A binder for this site on the nucleic acid binding OB-fold protein (tRNA/helicase-type) of Methanohalobium faced several kinds of chemistry at once. The target's strands offered backbone hydrogen-bonding groups, hydrophobic side chains and a lysine, while the adjoining loops mixed tyrosines with acidic residues.

The target sequence was: MAFSLALISYSLFSIDDESGYVVGNVTAVNEKGDKFAVTIEDAEGYYEDEIGNQAGFGVENFTIVETEIVMGKKLKVTYTEIDGKVSAIRIEKYGN

The starting binder, a nanobody, was: QVQLQESGGGLVQPGGSLRLSCAASGFTSNIKTMGWFRQAPGKEREFVAASNTRSGITNYADSVKGRFTISTDNAKNTVYLQMNSLNSGDTAVYYCAASSLAYFGGGDEEFYDYWGQGTQVTVSS

Modelled complex:
């Protein structure tokens, strides 16, 4: 666990190497507020051809949250995959 | 509006194999991810494997990598779990699950909208 966390930390700091992004409107937020889904309007990364479908993300201790995650808001979500789970690295408002 | 039906569970000796099936019926066109979870007595339900139905990208729990294989037959709306080299730690009720989300890694049960009733797998000598 400790070595795995350190390796994960290095991967998080190298966003351009293993990350992508999704732009889209929030379609679901769980009760705890640590998981959400968006309809994909634009994407870069592993699933860039999933436009029109939905993506789900976890909000982690390392996530930089720059804006509220609320129904209908358009976000840019920068993400990485850790242990089979897709986690947000940075969540920002898309557009002005 | 989606029903999932597991089959193929049963009793098997250590080192043996089983193949689980899960057939989806109803309004299945919105299913983008299918997965398998399991729950042993007295334990929390845990992720086993998942597959994106369009891309075929798969994910596995570490405890089953190299022994279990998830596959899909989209023409039949069916997902399979081939389980090899079974041991007593694999004894559990196995659940099929489906999600309308195409992308979330597959391992978080909270993103699954539909669940089967479960099928018992027992590994006993």
């Amino acid at each position: 666990m400790a070595f795995s966390l350190a390796l994960i930390s290095y991967s998080l700091f190298s966003i351009d190497d293993e990350s992508g992004y999704v732009v889209g409107n929030v379609t679901a937020v769980n009760e705890k507020g640590d998981k959400f889904a968006v309809t994909i309007e634009d994407a870069e990364g592993y699933y860039e051809d999933e436009i029109g479908n939905q993506a789900g993300f976890g909000v982690e201790n390392f996530t930089i949250v720059e804006t509220e995650i609320v129904m209908g808001k358009k976000l840019k979500v920068t993400y990485t995959e850790i242990d089979g789970k897709v986690s947000a690295i940075r969540i920002e408002k898309y557009g002005n | 509006q989606v029903q999932l039906q597991e089959s193929g569970g049963g009793l098997v000796q250590p080192g043996g194999s089983l193949r689980l099936s899960c057939a989806a019926s109803g309004f299945t066109s919105n299913i983008k991810t299918m997965g398998w979870f399991r729950q042993a007595p007295g334990k929390e339900r845990e992720f086993v494997a998942a597959s994106n139905t369009r891309s075929g990208i798969t994910n596995y729990a570490d405890s089953v990598k190299g022994r279990f294989t998830i596959s899909t037959d989209n023409a039949k709306n069916t997902v399979y779990l081939q389980m090899n080299s079974l041991n007593s730690g694999d004894t559990a009720v196995y659940y099929c699950a489906a999600s309308s989300l195409a992308y979330f890694g597959g391992g978080d049960e909270e993103f699954y909208d539909y669940w089967g009733q479960g099928t018992q797998v027992t590994v006993s000598s």

Residues are numbered sequentially along each chain, not by an antibody scheme. All structures, and all gains or losses in binding, were computed rather than measured. Each variant was built on and compared with the baseline, the best design up to that point.

The predicted effect of R54->N/S55->V/F111->D on binding was strongly unfavorable. The binder's R54, in CDR2, had formed a salt bridge with target E50, and its F111, in CDR3, had rested against target K35, G56 and F57. The variant could not be placed reliably. Removing a charge pair and putting a carboxylate at a packing position were both plausible costs.

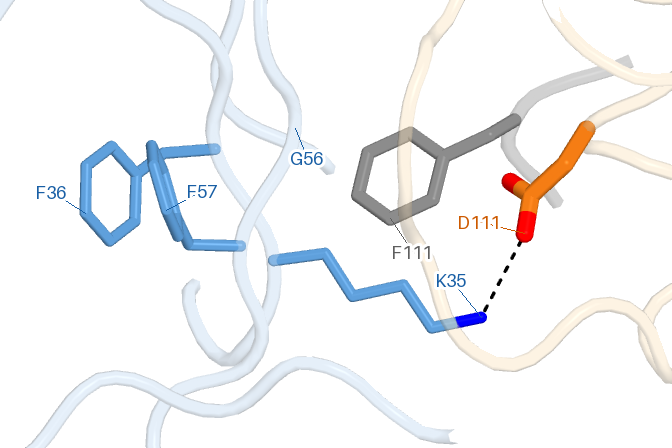
F111->D is shown near target K35, G56 and F57, with the old side chain gray, the new one orange and target residues blue. These views use one predicted model apiece and draw its polar contacts as dashes; the discussion ignores those that don't recur across predictions.

Carrying N52->S, the binder was predicted to bind better than the baseline. Asparagine and serine alike only grazed target E50, so the contacts of this CDR2 position did not explain the gain. The mutation was kept.

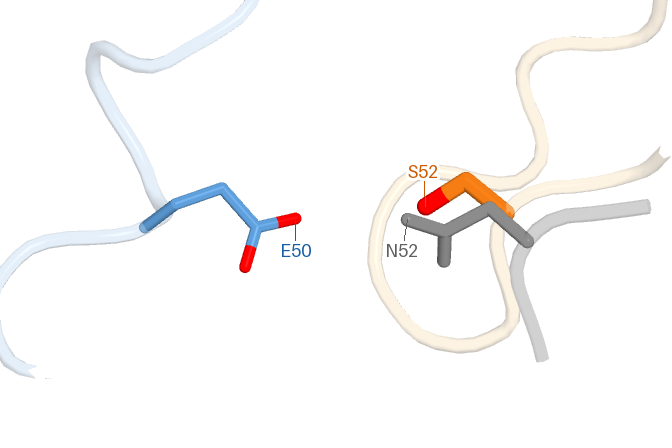
N52->S is shown beside target E50.

With F111->W, the complex was expected to be about as stable as before. The larger ring kept the contacts with target K35, G56 and F57 and also reached F36, without evident benefit. The baseline retained phenylalanine.

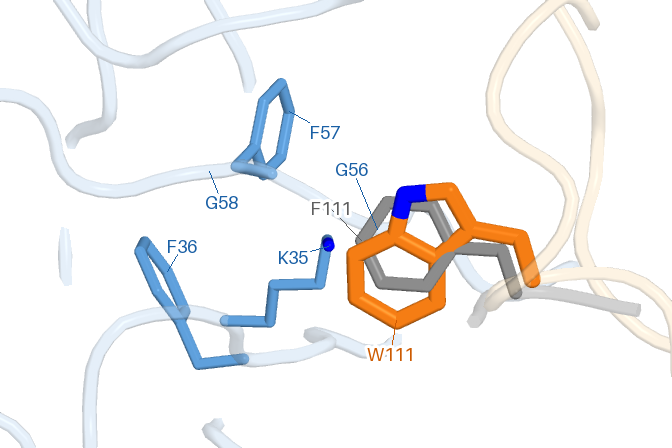
F111->W is shown with target K35, F36, G56 and F57.

Introduced into the baseline, R54->H/G106->N/D108->Y produced a large predicted loss in binding. Binder R54 had hydrogen-bonded to the backbone of target D49, binder G106 had shared a backbone hydrogen bond with target G84, and binder D108 had formed a salt bridge with target K35. No dependable arrangement emerged, perhaps because two charges complementary to the target were removed together.

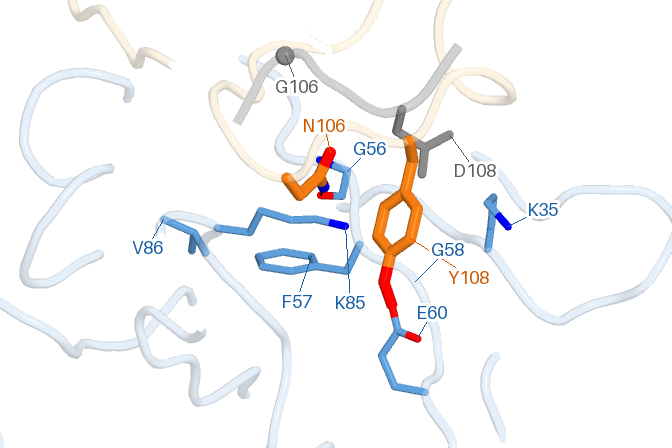
D108->Y/G106->N is shown near target K35, G56, K85 and V86.

For T33->A/S52->N/Y112->L, the computed outcome was strongly unfavorable, and the binding geometry became uncertain. The variant reversed the helpful serine mutation. Neither T33 in CDR1 nor Y112 in CDR3 had touched the target consistently, so any cost there was probably indirect, through support of the binder's loops.

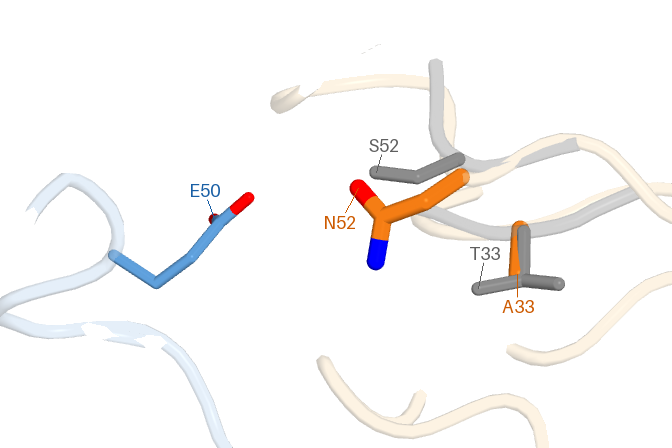
S52->N/T33->A is overlaid on the earlier design's pose, near target E50.

The modelled effect of A102->V/Y103->L/F111->W was strongly favorable. Binder V102 kept alanine's packing against target Y47 and E50 and extended it to N53 and Q54, while its backbone hydrogen-bonded to G56 as well as Q54. Valine favors extended conformations, which may have suited pairing with a target strand. Binder L103 lay against target G56, giving up the tyrosine's contacts with Y46, Y47, E81 and V86, and binder W111 occupied the same patch as its predecessor.

Elsewhere, binder K32, L101 and F104 gained contacts with target N53, A37 and V86, respectively. Tryptophan alone had been neutral, suggesting that the other mutations or the combination mattered. All three entered the baseline.

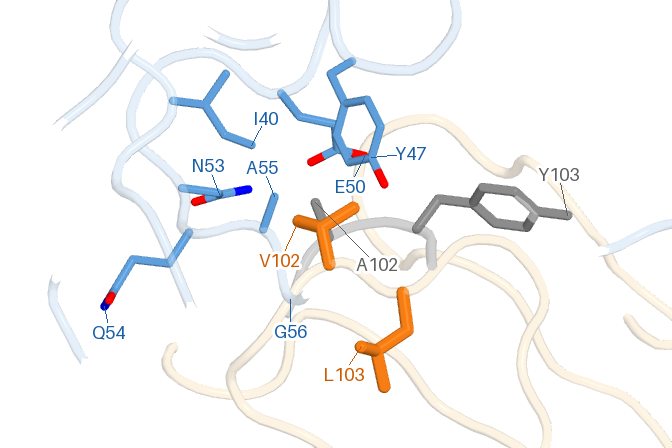
A102->V/Y103->L is shown with target Y47, E50, N53, Q54 and G56.

Carrying N30->S/F104->L/G106->P, the binder was predicted to bind better than the baseline. Its L104 preserved phenylalanine's packing against target Y46, Y47 and V86, along with the backbone hydrogen bond to V86. Binder P106 brushed target G56 and V86, while binder position 30 made no lasting contact before or after. Proline may have stiffened CDR3 in a useful shape, although its contribution was not isolated. The three mutations were carried forward.

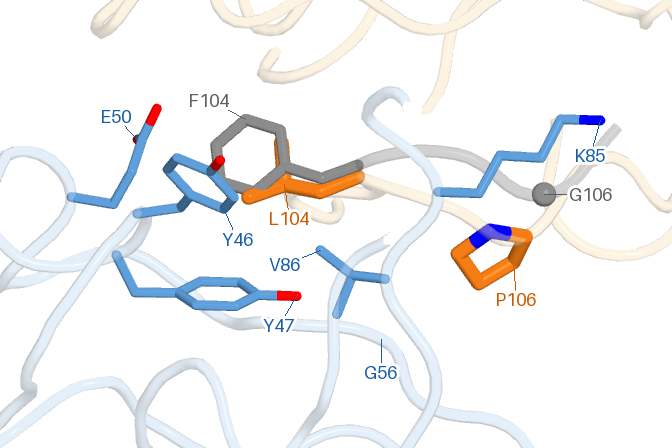
F104->L/G106->P is shown with target Y46, Y47, G56 and V86.

Once the binder acquired R54->P/L104->M/D108->P, the complex was expected to be far less stable, and its geometry was unresolved. Binder R54 had been hydrogen-bonding to target N53 and the backbones of D49 and I51. Proline could replace neither that network nor the salt bridge from binder D108 to target K35, and might also have distorted both loops. The methionine could not be judged separately.

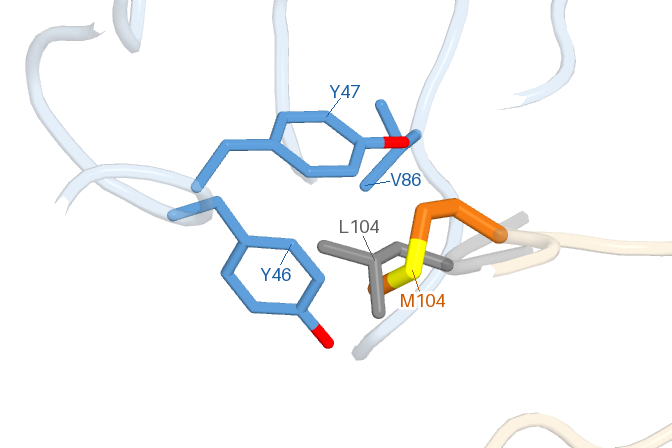
L104->M is shown with target Y46, Y47 and V86.

Placed in the baseline, I57->V/L104->N/G105->A caused a large computed loss in binding, leaving no well-defined complex. Binder I57 and L104 had both leaned on target Y46, so shortening one and making the other polar probably weakened a shared hydrophobic contact. Binder G105 had only skimmed target K85 and V86.

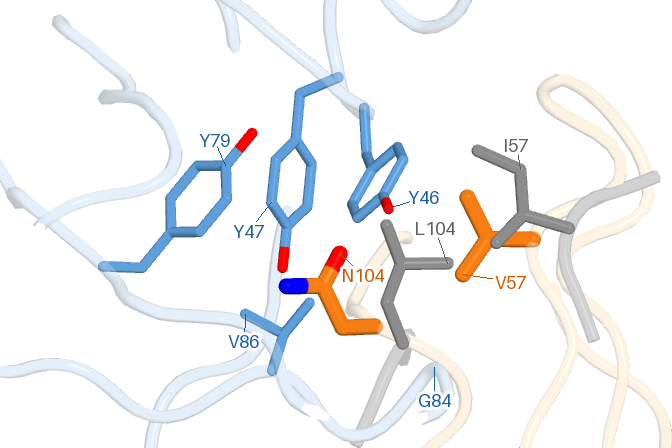
L104->N/I57->V is overlaid on the earlier design's pose, near target Y46, Y47 and V86.

For K32->F, the prediction was unfavorable. This CDR1 position still packed against target N53, but binder R54 lost its hydrogen bond to the backbone of target I51, and binder S55 lost packing and a backbone hydrogen bond with target E50. The rigid ring apparently unsettled CDR2 at an acidic loop that a flexible, positive lysine suited better.

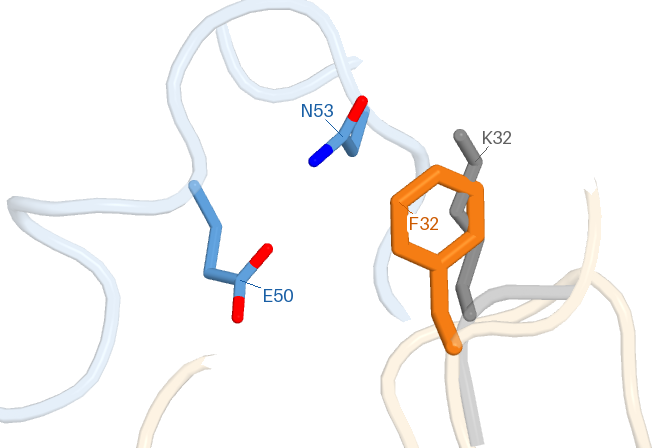
K32->F is shown with target E50 and N53.

The expected effect of R54->Y/L101->Y/V102->Y on binding was strongly unfavorable. Binder L101 had fitted against target A37 and Q54, next to the backbone pairing made by binder V102. No trustworthy placement was found. Bulky tyrosines may have crowded this close approach, in addition to the loss of arginine's hydrogen bonds.

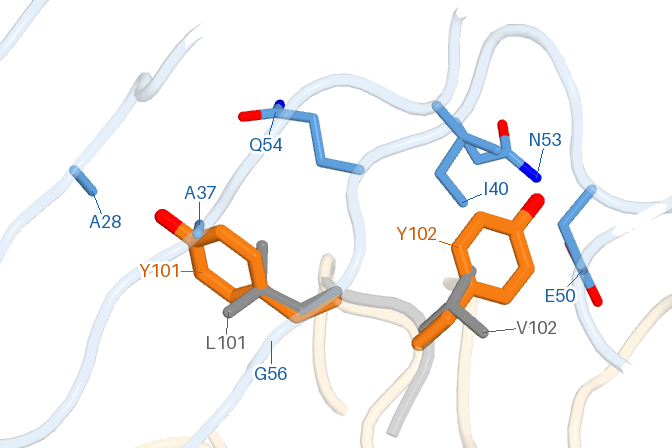
V102->Y/L101->Y is overlaid on the earlier design's pose, near target A37, E50, N53 and Q54.

Carrying L104->F/G107->S/W111->M, the binder was predicted to bind far worse, and it shifted on the target. Its M111 barely reached target Q54, while its F104 lay on G56 and F57, where tryptophan had been. Binder S55 and I57 lost their packing, and S107 made no stable contact. Since phenylalanine had served at position 104 earlier, loss of the ring at 111 was the likelier cause.

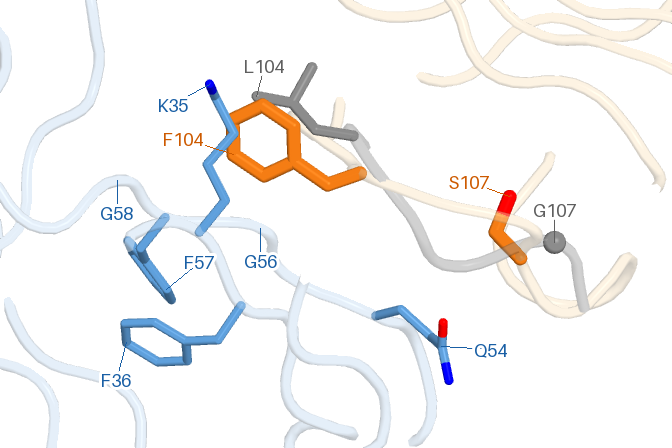
L104->F/G107->S is shown near target G56 and F57, with the old binder overlaid on the new pose.

With T58->S/L103->N/G105->F, the modelled complex was far less stable. Binder N103 lost leucine's contact with target G56, and binder S58 lost a faint one with target G84. The binder moved, its F105 settling on target K35, G56, F57 and G58, while its V102 and L104 stopped packing against Q54 and Y46, respectively. The new contacts, including a salt bridge from binder R54 to target E50, apparently did not repay the displacement.

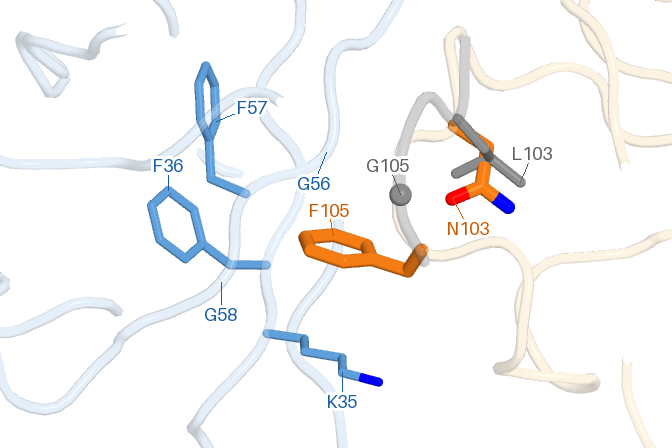
G105->F/L103->N is shown near target K35, G56, F57 and G58, with the old binder overlaid on the new pose.

Introduced into the baseline, R54->Y/I57->M/D108->E produced a large loss in predicted binding. Binder Y54 rested on target D49 without arginine's hydrogen bonds, and binder E108 touched target K35 without a salt bridge, despite keeping the charge. Binder M57 still met target Y46, but V102 lost contact with target N53. Packing seemed a poor substitute for well-aligned polar interactions.

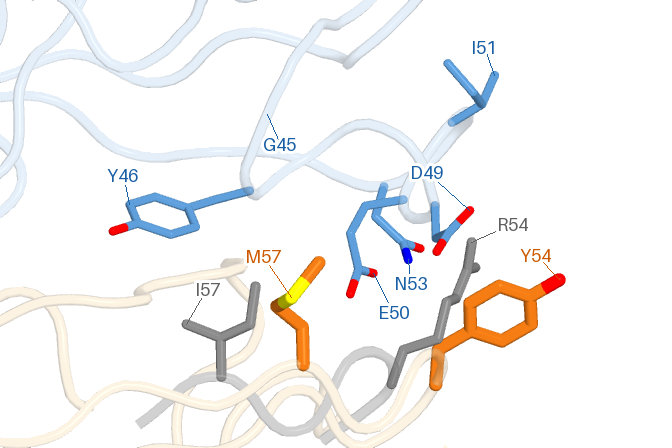
R54->Y/I57->M is shown with target Y46, D49, E50, I51 and N53.

For P106->G/E110->D/W111->F, the computed result was strongly unfavorable, with no convincing binding mode. Binder E110 had formed a salt bridge with target K35, which binder W111 also contacted. A shorter acid and a smaller ring may have enclosed that lysine less well, while glycine loosened the loop.

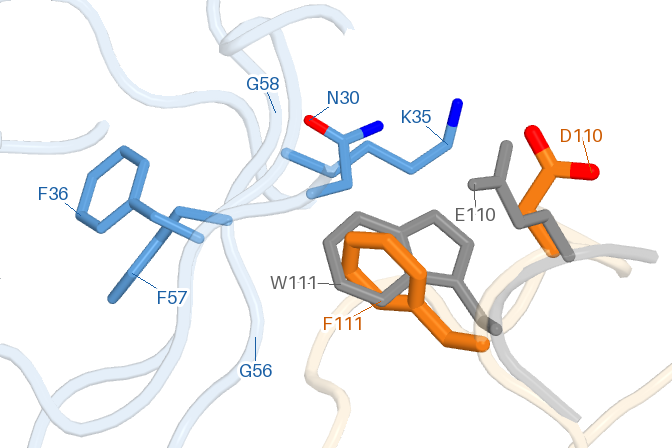
W111->F/E110->D is overlaid on the earlier design's pose, near target K35, G56 and F57.

The predicted effect of V102->A/P106->G/W111->F was strongly unfavorable, and the binder's position could not be established. Each mutation restored a starting residue. Less packing around target N53 and Q54 and a more flexible CDR3 were plausible causes, but the individual effects could not be separated.

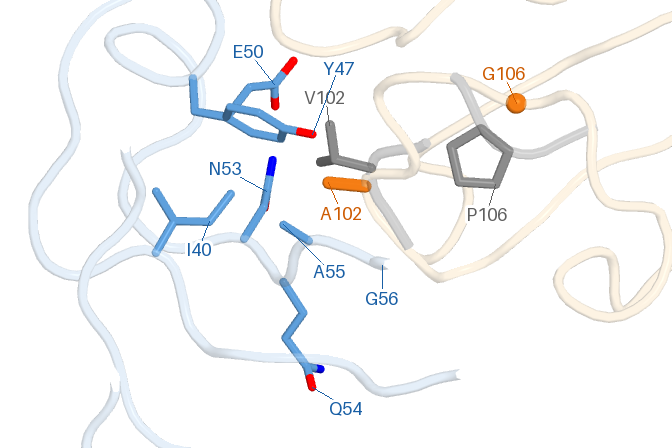
V102->A/P106->G is overlaid on the earlier design's pose, near target Y47, E50, N53 and Q54.

The best design overall carried N30->S/N52->S/A102->V/Y103->L/F104->L/G106->P/F111->W. It was predicted to bind far better than the starting nanobody, through a confidently modelled interface.

Its sequence was: QVQLQESGGGLVQPGGSLRLSCAASGFTSSIKTMGWFRQAPGKEREFVAASSTRSGITNYADSVKGRFTISTDNAKNTVYLQMNSLNSGDTAVYYCAASSLVLLGPGDEEWYDYWGQGTQVTVSS

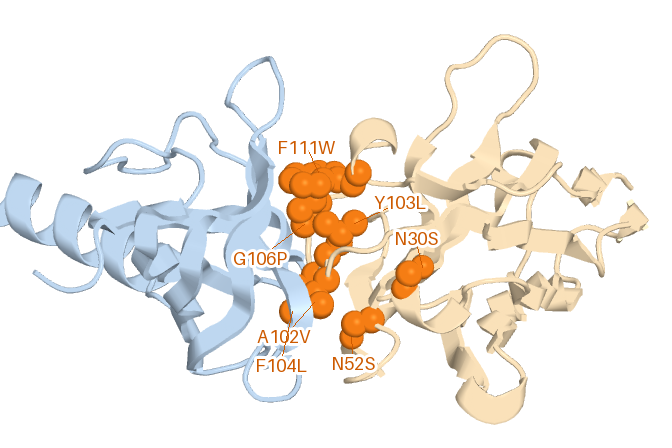
The whole final complex is shown with the target pale blue, the binder pale orange and side chains that differ from the start as orange spheres.

The predictions favored a CDR3 that paired its backbone with target Q54, G56 and V86 and presented aliphatic side chains at binder positions 101 to 104, with valine at 102. They favored an aromatic ring at binder 111 over target G56 and F57, and the binder's acids D108 and E110 around target K35. At the target's acidic loop and nearby N53, the preferred binder supplied R54 as a hydrogen-bond donor, supported by K32, S52 and S55, while its I57 covered target Y46. Proline at binder 106 belonged to the favored combination.

The predictions disfavored phenylalanine at binder 32, along with variants that replaced R54, altered either acid, put polar residues at 103, 104 or 111, or added rings at 101, 102 or 105. Apart from position 32, these warnings came from grouped mutations and applied most firmly to those combinations.